Scientist: The target is a cupin domain-containing protein from Actinomycetota, possibly just one domain of it, and the design is a 65-residue minibinder.

The target sequence is MPEYDPTARNARRYPRVIEPDEIEKMPVLTFNKGIVTNIFLSRERDDARYFRHGYCYGEPDHLPYHWDQKDFDESHFILEGRTRLVVEDAAGRKVVLEAKEGEHVYLPAGYKYTLEASGVKWKFFWTSGPSPKVGVADAPEYSKELKALRAAEGS

The starting binder is MDKIDKAIEDAIRLYKEEGKTPEELEAILKEELKDEGPNVSVMFQGKALVINVIPADALPDKKAQ

Modelled complex:
């Protein structure tokens, strides 16, 4: 068991508090106009292995964000406003899940998801796992930016 | 740069230069990384192509359970 050093706030795989001002400095990944995420626990920055998480924010009129969820599970905890999530199964059937502040959404792998605008500004905490290394073709520097935060924070 | 990081960069380049599909990129990455033992998935998130490589250290050892 390694010796715990509370002054090593940026050390990888050490138990620590992640403070709001640290989260605010994380790079932003834009999914579509008006919908973004900032990841504040990741493999790239923290050597997190079993999950990653962040906040996701949507403007009242954000454009739809669609993704195909193949090999990870995800959970949302609605912190502000409400979300509208369209779930599509392998047969192409669609259902709509609406969630408001204080509610949780379970997003298992194997479905296609779309976050649609709900008419209000919203925010949720999300977690997903396992924690991958990620490449995004439209944001190829994103992983490098997360890694660079370790160096800039005085490791 | 580690092998997984380089494989991801190369796959993004192949997508941009040759227009390979998510399925083709998955096959390329799985073959290139077979000795490391990761799970690989390639998918669209919105209009963006996203590559996920889950290293073996995040996969549970079922024999240890």
């Amino acid at each position: 068991m390694p010796e715990y050093d509370p002054t090593a706030r940026n050390a990888r795989r050490y138990p620590r508090v992640i403070e709001p001002d640290e989260i605010e400095k994380m790079p932003v990944l834009t999914f579509n106009k008006g919908i973004v995420t900032n990841i504040f626990l990741s493999r790239e920055r923290d050597d997190a292995r079993y999950f990653r998480h962040g906040y996701c924010y949507g403007e009242p009129d954000h454009l739809p964000y669609h993704w195909d969820q193949k090999d990870f599970d995800e959970s949302h905890f609605i912190l502000e406003g409400r979300t509208r999530l369209v779930v599509e199964d392998a047969a192409g059937r669609k259902v709509v899940l609406e969630a408001k502040e204080g509610e949780h959404v379970y997003l298992p792998a194997g479905y296609k998801y779309t976050l649609e605008a709900s008419g209000v500004k919203w925010k949720f905490f999300w977690t997903s796992g396992p924690s991958p290394k990620v490449g995004v073709a439209d944001a190829p520097e994103y992983s490098k930016e997360l890694k660079a935060l370790r160096a800039a924070e005085g490791s | 740069m580690d092998k997984i990081d380089k494989a991801i960069e190369d796959a993004i380049r192949l997508y941009k230069e040759e227009g390979k599909t998510p399925e083709e990129l998955e096959a390329i990455l799985k073959e290139e990384l077979k000795d490391e033992g990761p799970n690989v998935s390639v998918m669209f998130q919105g209009k963006a192509l996203v590559i996920n490589v889950i290293p073996a250290d995040a996969l549970p050892d079922k024999k240890a359970q």

Where do they meet?

Colleague: The binder's second strand pairs with the target's backbone from K133 to A137, and its first helix covers that stretch. Its first strand and the following turn lie by target Y65 to F72, while its tail reaches target R43 and R49. Every structure and outcome here is computed from models rather than measured.

Scientist: Binder A48 rests against target D138, and binder N52 against target P132. Is A48D+N52D predicted to make the binder stickier?

Colleague: No, far less sticky, and the model cannot place it reliably. An acid beside target D138 may be repelled, though either substitution could be responsible.

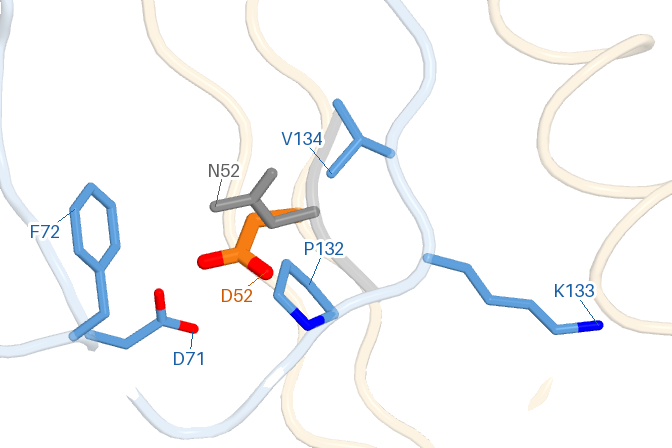
N52D overlaid on the parent's pose near target F72, P132 and K133, with the old side chain gray, the new one orange and target residues blue. Throughout, dashed lines are the polar contacts of just the one model drawn; only those that persist from model to model count as bonds in the text.

Scientist: Binder G46 makes a backbone hydrogen bond with target H66. Binder D57 forms salt bridges with target R43 and R49 and bonds to Y50. Does G46P+D57S reduce predicted binding?

Colleague: Yes, sharply, leaving no dependable pose. Proline restricts the turn and lacks a backbone NH, while serine has no charge; either might matter.

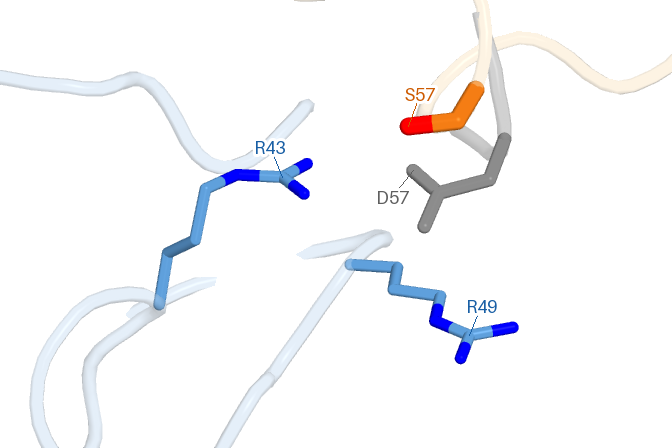
D57S beside target R43 and R49.

Scientist: Binder I51 pairs with the backbone of target G135. How would predicted binding shift with I51F+D57Q, which also changes that arginine-binding aspartate?

Colleague: It would likely weaken. F51 keeps the pairing and leans on G135, but Q57 only grazes target Y50. Binder K47 gains a backbone bond to target F31, while contacts with target V136, D138 and K144 disappear, suggesting a shifted fit.

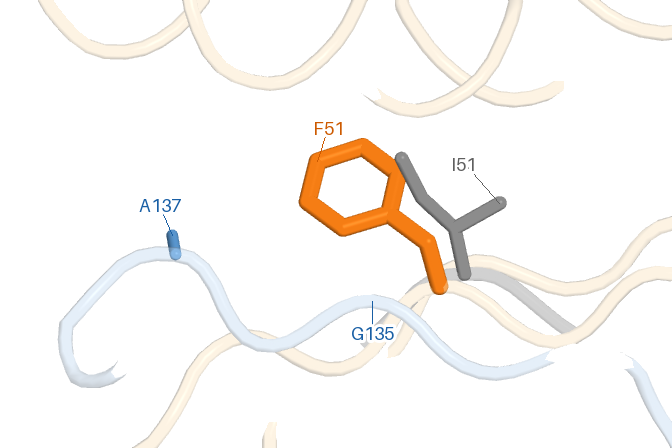
I51F beside target G135 and A137.

Scientist: Binder F44 only brushes target H66, W67 and D68, and D57 again starts with its salt bridges. Is F44R+D57E likely to strengthen binding?

Colleague: No, it probably weakens it greatly, and the pose is uncertain. Glutamate keeps the charge, so its extra length or the loss of the binder's aromatic ring may be at fault.

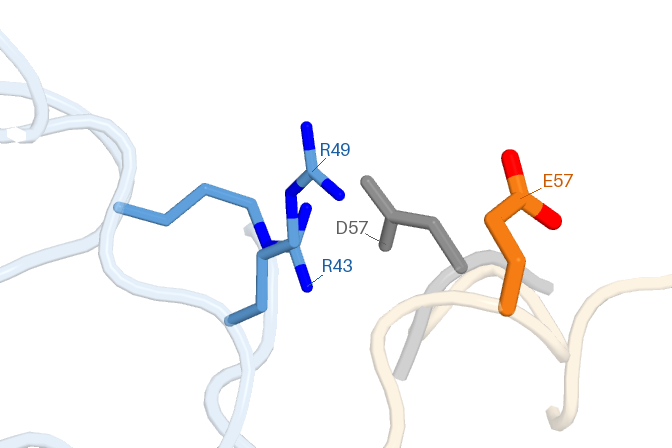
D57E overlaid on the parent's pose near target R43 and R49.

Scientist: Binder K47 hardly reaches target D138, which binder A48 lies against. Would you expect K47D+A48K to loosen the hold?

Colleague: No, it is predicted to tighten it, and this becomes the parent sequence. D47 nestles against target N32 and hydrogen-bonds with it through the binder's backbone. K48 bonds to target T30's backbone and lies along F31, V136 and D138. Lysine's long stem and positive tip plausibly suit that greasy patch with an acidic edge.

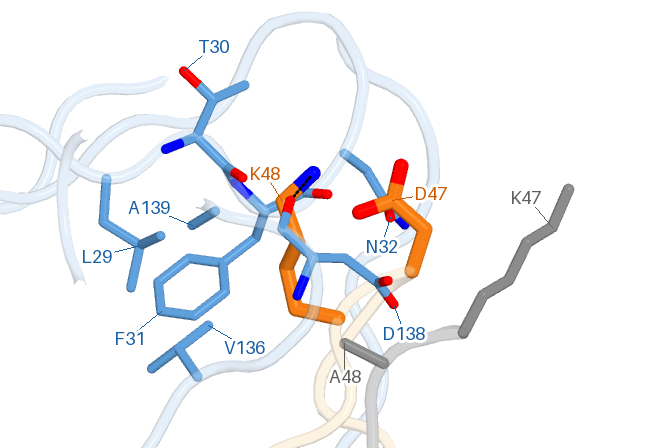
A48K and K47D among target T30, F31, N32, V136 and D138.

Scientist: Binder D5 forms a salt bridge with target K133, as D57 does with target R43 and R49. Should D5E+D57S make the binder stickier?

Colleague: No, far less sticky in the prediction, with no trustworthy pose. D57S has now appeared in two poor variants, which casts suspicion on it without isolating it.

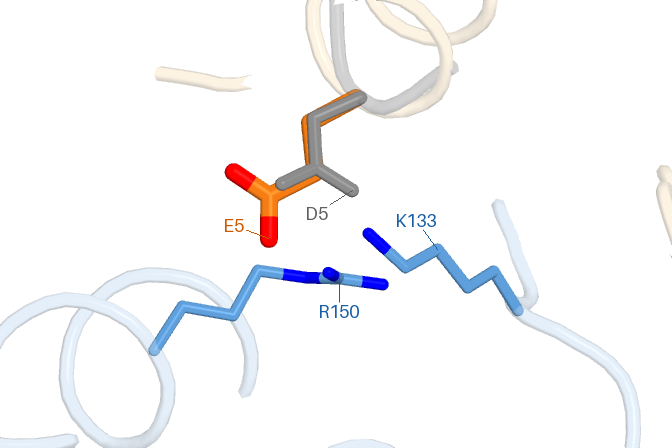
D5E overlaid on the parent's pose near target K133 and R150.

Scientist: Binder F44 skims target H66 and W67, and binder D47 bonds with target N32. Does F44L+D47K reduce predicted binding?

Colleague: Yes, severely, and no clear placement emerges. Disturbing the N32 contact could contribute, as could shrinking the binder's side chain at 44.

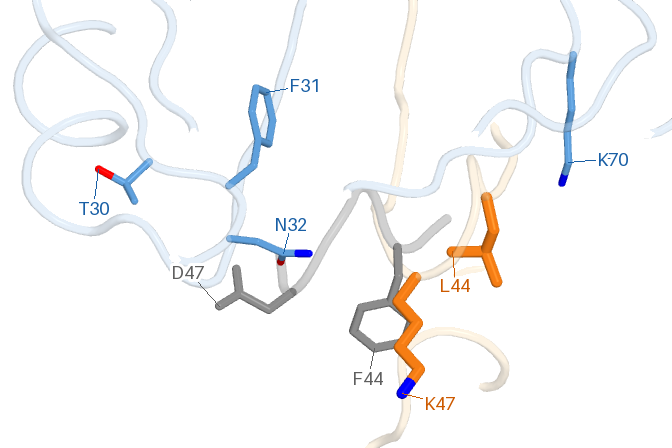
D47K and F44L overlaid on the parent's pose, with target T30, F31, N32 and K70.

Scientist: In this parent, binder E9 has no consistent partner, and G46 bonds to target H66. How would modelled binding shift with E9R+G46I?

Colleague: It would likely weaken greatly. R9 brings positive charge near target K144. I46 presses on H66 without the backbone bond, and binder D47 loses its bond to target N32. Both repulsion and a distorted turn are plausible.

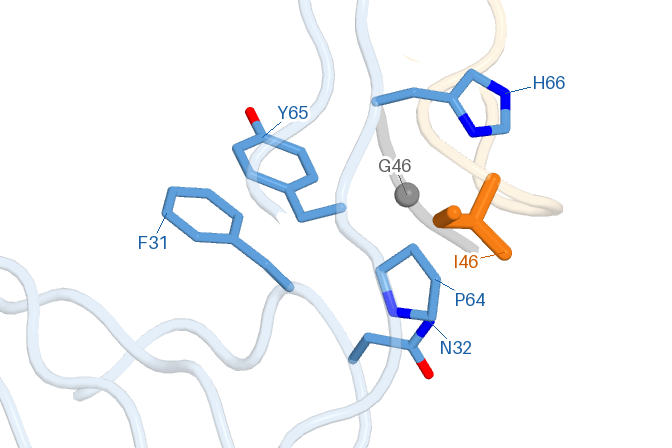
G46I near target F31, N32, Y65 and H66.

Scientist: Binder V40 makes only glancing contact with target D71. Is V40S likely to strengthen binding?

Colleague: No, it probably weakens it substantially. S40 touches D71 just as lightly, yet the binder's turn loses its bonds to target H66 and N32. Valine favors strands, so it may support the fold that positions the turn.

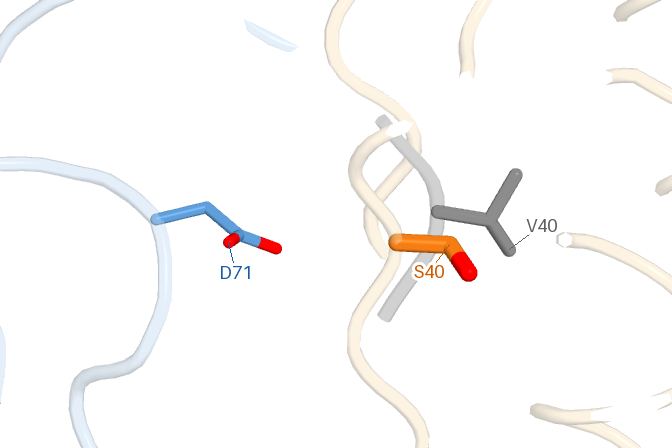
V40S beside target D71.

Scientist: Binder L49 lies against target A137 and pairs with its backbone, as G46 does with target H66. Would you expect G46A+L49R to loosen the hold?

Colleague: Yes, the predicted hold loosens greatly, and the model settles on no pose. A methyl group may strain the turn, or arginine may suit the nonpolar spot by A137 poorly.

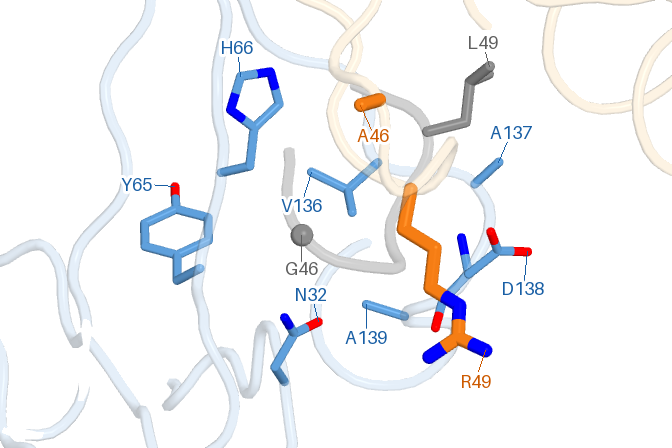
L49R and G46A overlaid on the parent's pose near target H66, A137 and D138.

Scientist: Binder N39 scarcely meets target D71. Is N39L predicted to make the binder stickier?

Colleague: Yes, stickier, so it joins the parent sequence. L39 sits against D71, although binder Q45 loses touch with target F31. Leucine cannot pair with the acid's charge, so closer packing or a steadier strand may explain the gain.

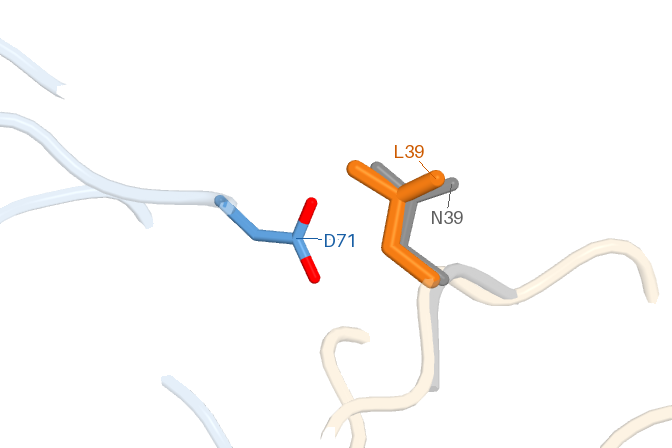
N39L beside target D71.

Scientist: Binder L59, in the tail, has no lasting target contact. Does L59F reduce predicted binding?

Colleague: No, binding holds, and the parent stays. F59 and binder A58 both reach target P130, but contact at this edge apparently adds little.

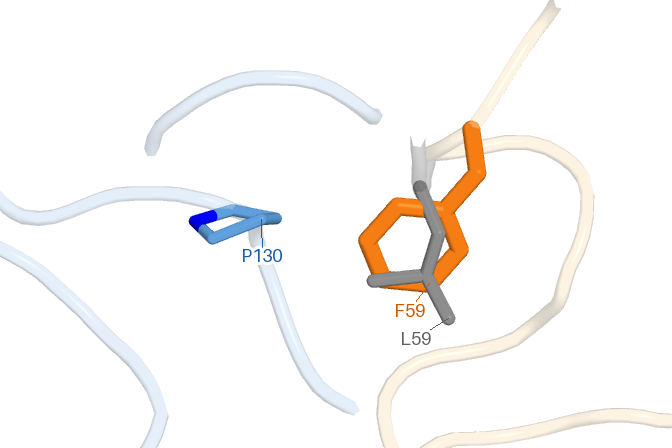
L59F beside target P130.

Scientist: Binder D47 rests on target N32 and hydrogen-bonds with it. How would predicted binding shift with D47K alone?

Colleague: It would likely weaken. K47 merely brushes target F31, the N32 bonds vanish, and binder K48 lets go of target T30. Despite small gains elsewhere, aspartate seems better at seating this turn.

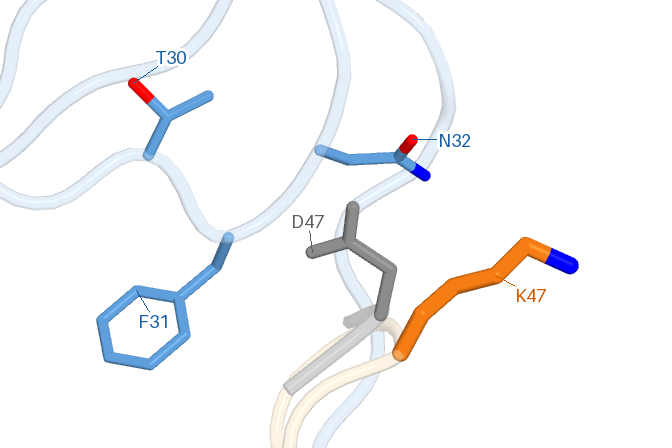
D47K near target T30, F31 and N32.

Scientist: Binder Q45 lies against target Y65 and W67, and D57 still bridges to target R43 and R49. Is Q45E+D57N likely to strengthen binding?

Colleague: No, probably neutral, so neither is kept. E45 retains its neighbors, adds target F31 and bonds to Y65. N57 hydrogen-bonds to R43, and binder K48 gains a salt bridge with target D138. Either the charge at 57 is dispensable when the shape is preserved, or these gains offset its loss.

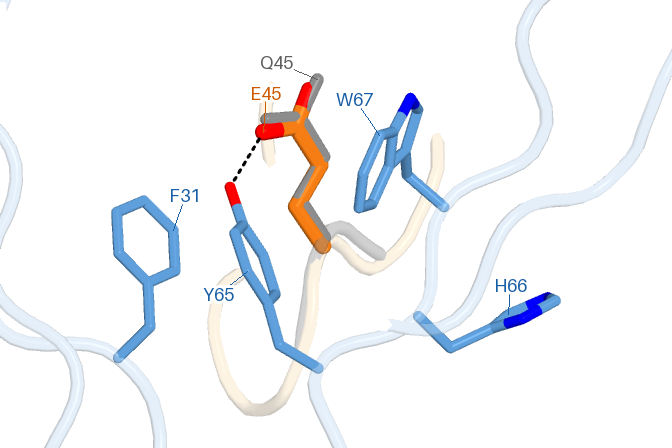
Q45E among target F31, Y65, H66 and W67.

Scientist: Back to binder G46 and its backbone bond with target H66. Would you expect G46L alone to loosen the hold?

Colleague: Yes, the modelled hold loosens greatly. L46 touches target F31 and Y65, but the H66 bond goes, along with binder D47's contacts to target N32. The turn probably needs glycine's small size or backbone freedom, which fits every replacement at 46.

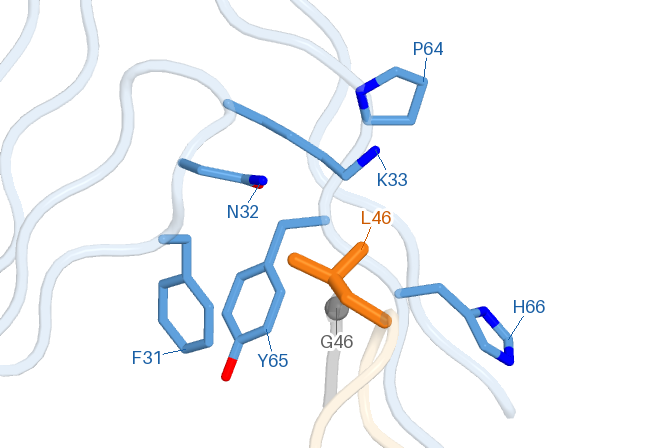
G46L among target F31, N32, Y65 and H66.

Scientist: Binder F44 still only grazes target H66 and W67. Should F44M make the binder stickier?

Colleague: No, it is predicted to be about equally sticky, and F44 stays. M44 is just as peripheral, while binder Q45 regains target F31. The ring itself therefore seems unnecessary.

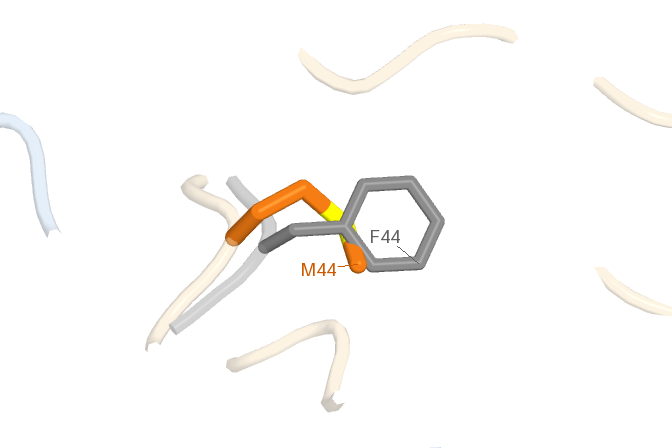
F44M, with no target residue close enough to be drawn.

Scientist: Binder S41 lightly touches target K70 and D71. Does S41R reduce predicted binding?

Colleague: No, binding holds, and the parent is unchanged. R41 lies along both and forms a salt bridge with D71. However, binder E26 loses its bridge to K70 and binder I54 leaves D71, so the changes may cancel.

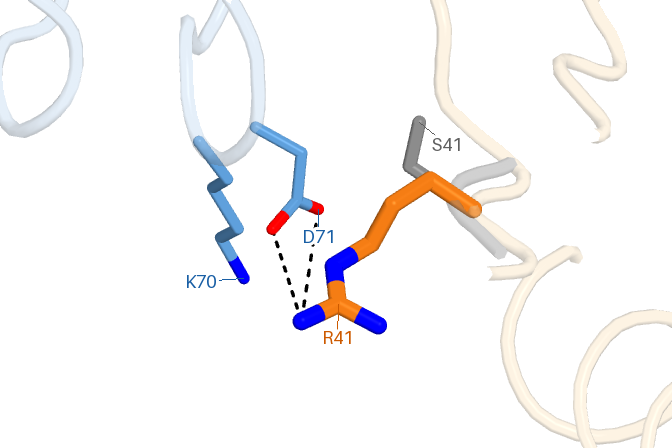
S41R beside target K70 and D71.

Scientist: Binder I12 covers target G135 and A137, and D47 holds target N32. How would modelled binding shift with I12Y+D47Y?

Colleague: It would likely weaken greatly, with no reliable pose. Tyrosine could crowd the helix against the target's strand or upset the turn, and the pair cannot tell us which.

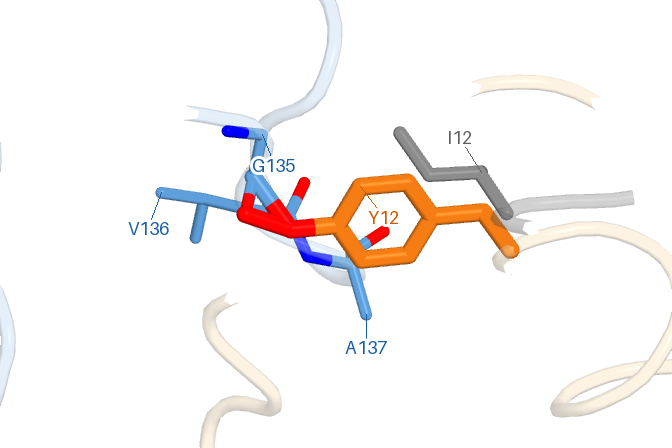
I12Y near target G135, V136 and A137.

Scientist: Binder M43 just skirts target D68, and binder N52 rests on target P132. Is M43Q+N52M likely to strengthen binding?

Colleague: Yes, likely, and both enter the parent sequence. Q43 lies against D68 and hydrogen-bonds to its backbone. M52 spans target F72 and P132, and binder D47 also reaches target F31. An amide at a polar edge and methionine in a nonpolar patch both make sense, though neither can be credited alone.

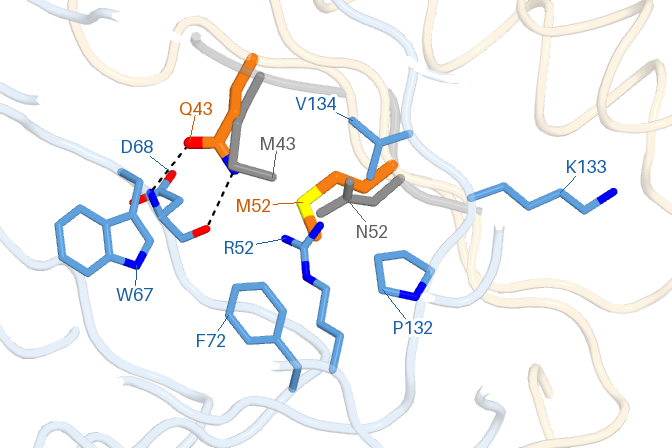
N52M and M43Q near target W67, D68, F72 and P132.

Scientist: Which design comes out best overall?

Colleague: That one, carrying N39L+M43Q+K47D+A48K+N52M. Its predicted binding is far better than the start's, and its interface is modelled with confidence.

Its sequence is MDKIDKAIEDAIRLYKEEGKTPEELEAILKEELKDEGPLVSVQFQGDKLVIMVIPADALPDKKAQ

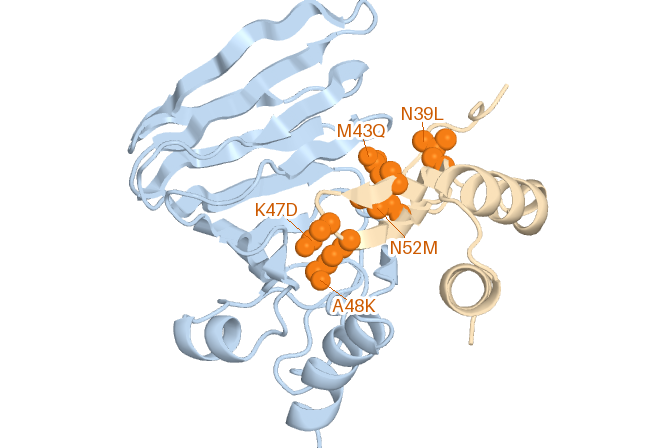
The final complex, with the target pale blue, the binder pale orange and side chains that differ from the start as orange spheres.

Scientist: So what does this target want from a binder?

Colleague: The predictions favor a strand whose L49, I51 and V53 pair with the backbones of target A137, G135 and K133. The helix above supplies nonpolar side chains such as I8 and I12, plus acids at 2 and 5 for target K133.

In and around the binder's turn, they favor glycine at 46 for target H66, aspartate at 47 for target N32, and lysine at 48 along target F31, V136 and D138. Binder 45 takes glutamine, or possibly glutamate, against target Y65 and W67.

They also favor valine at binder 40, leucine at 39 and, as a pair, glutamine at 43 with methionine at 52. Binder 57 seems to suit aspartate, or perhaps asparagine, near target R43.

Avoid replacing binder G46, or putting serine at 40 or lysine at 47, and be wary of placing like charges together. Extra contacts from binder 41 or 59 bring no predicted gain, and a larger side chain is a poor trade if it costs the turn its hydrogen bonds.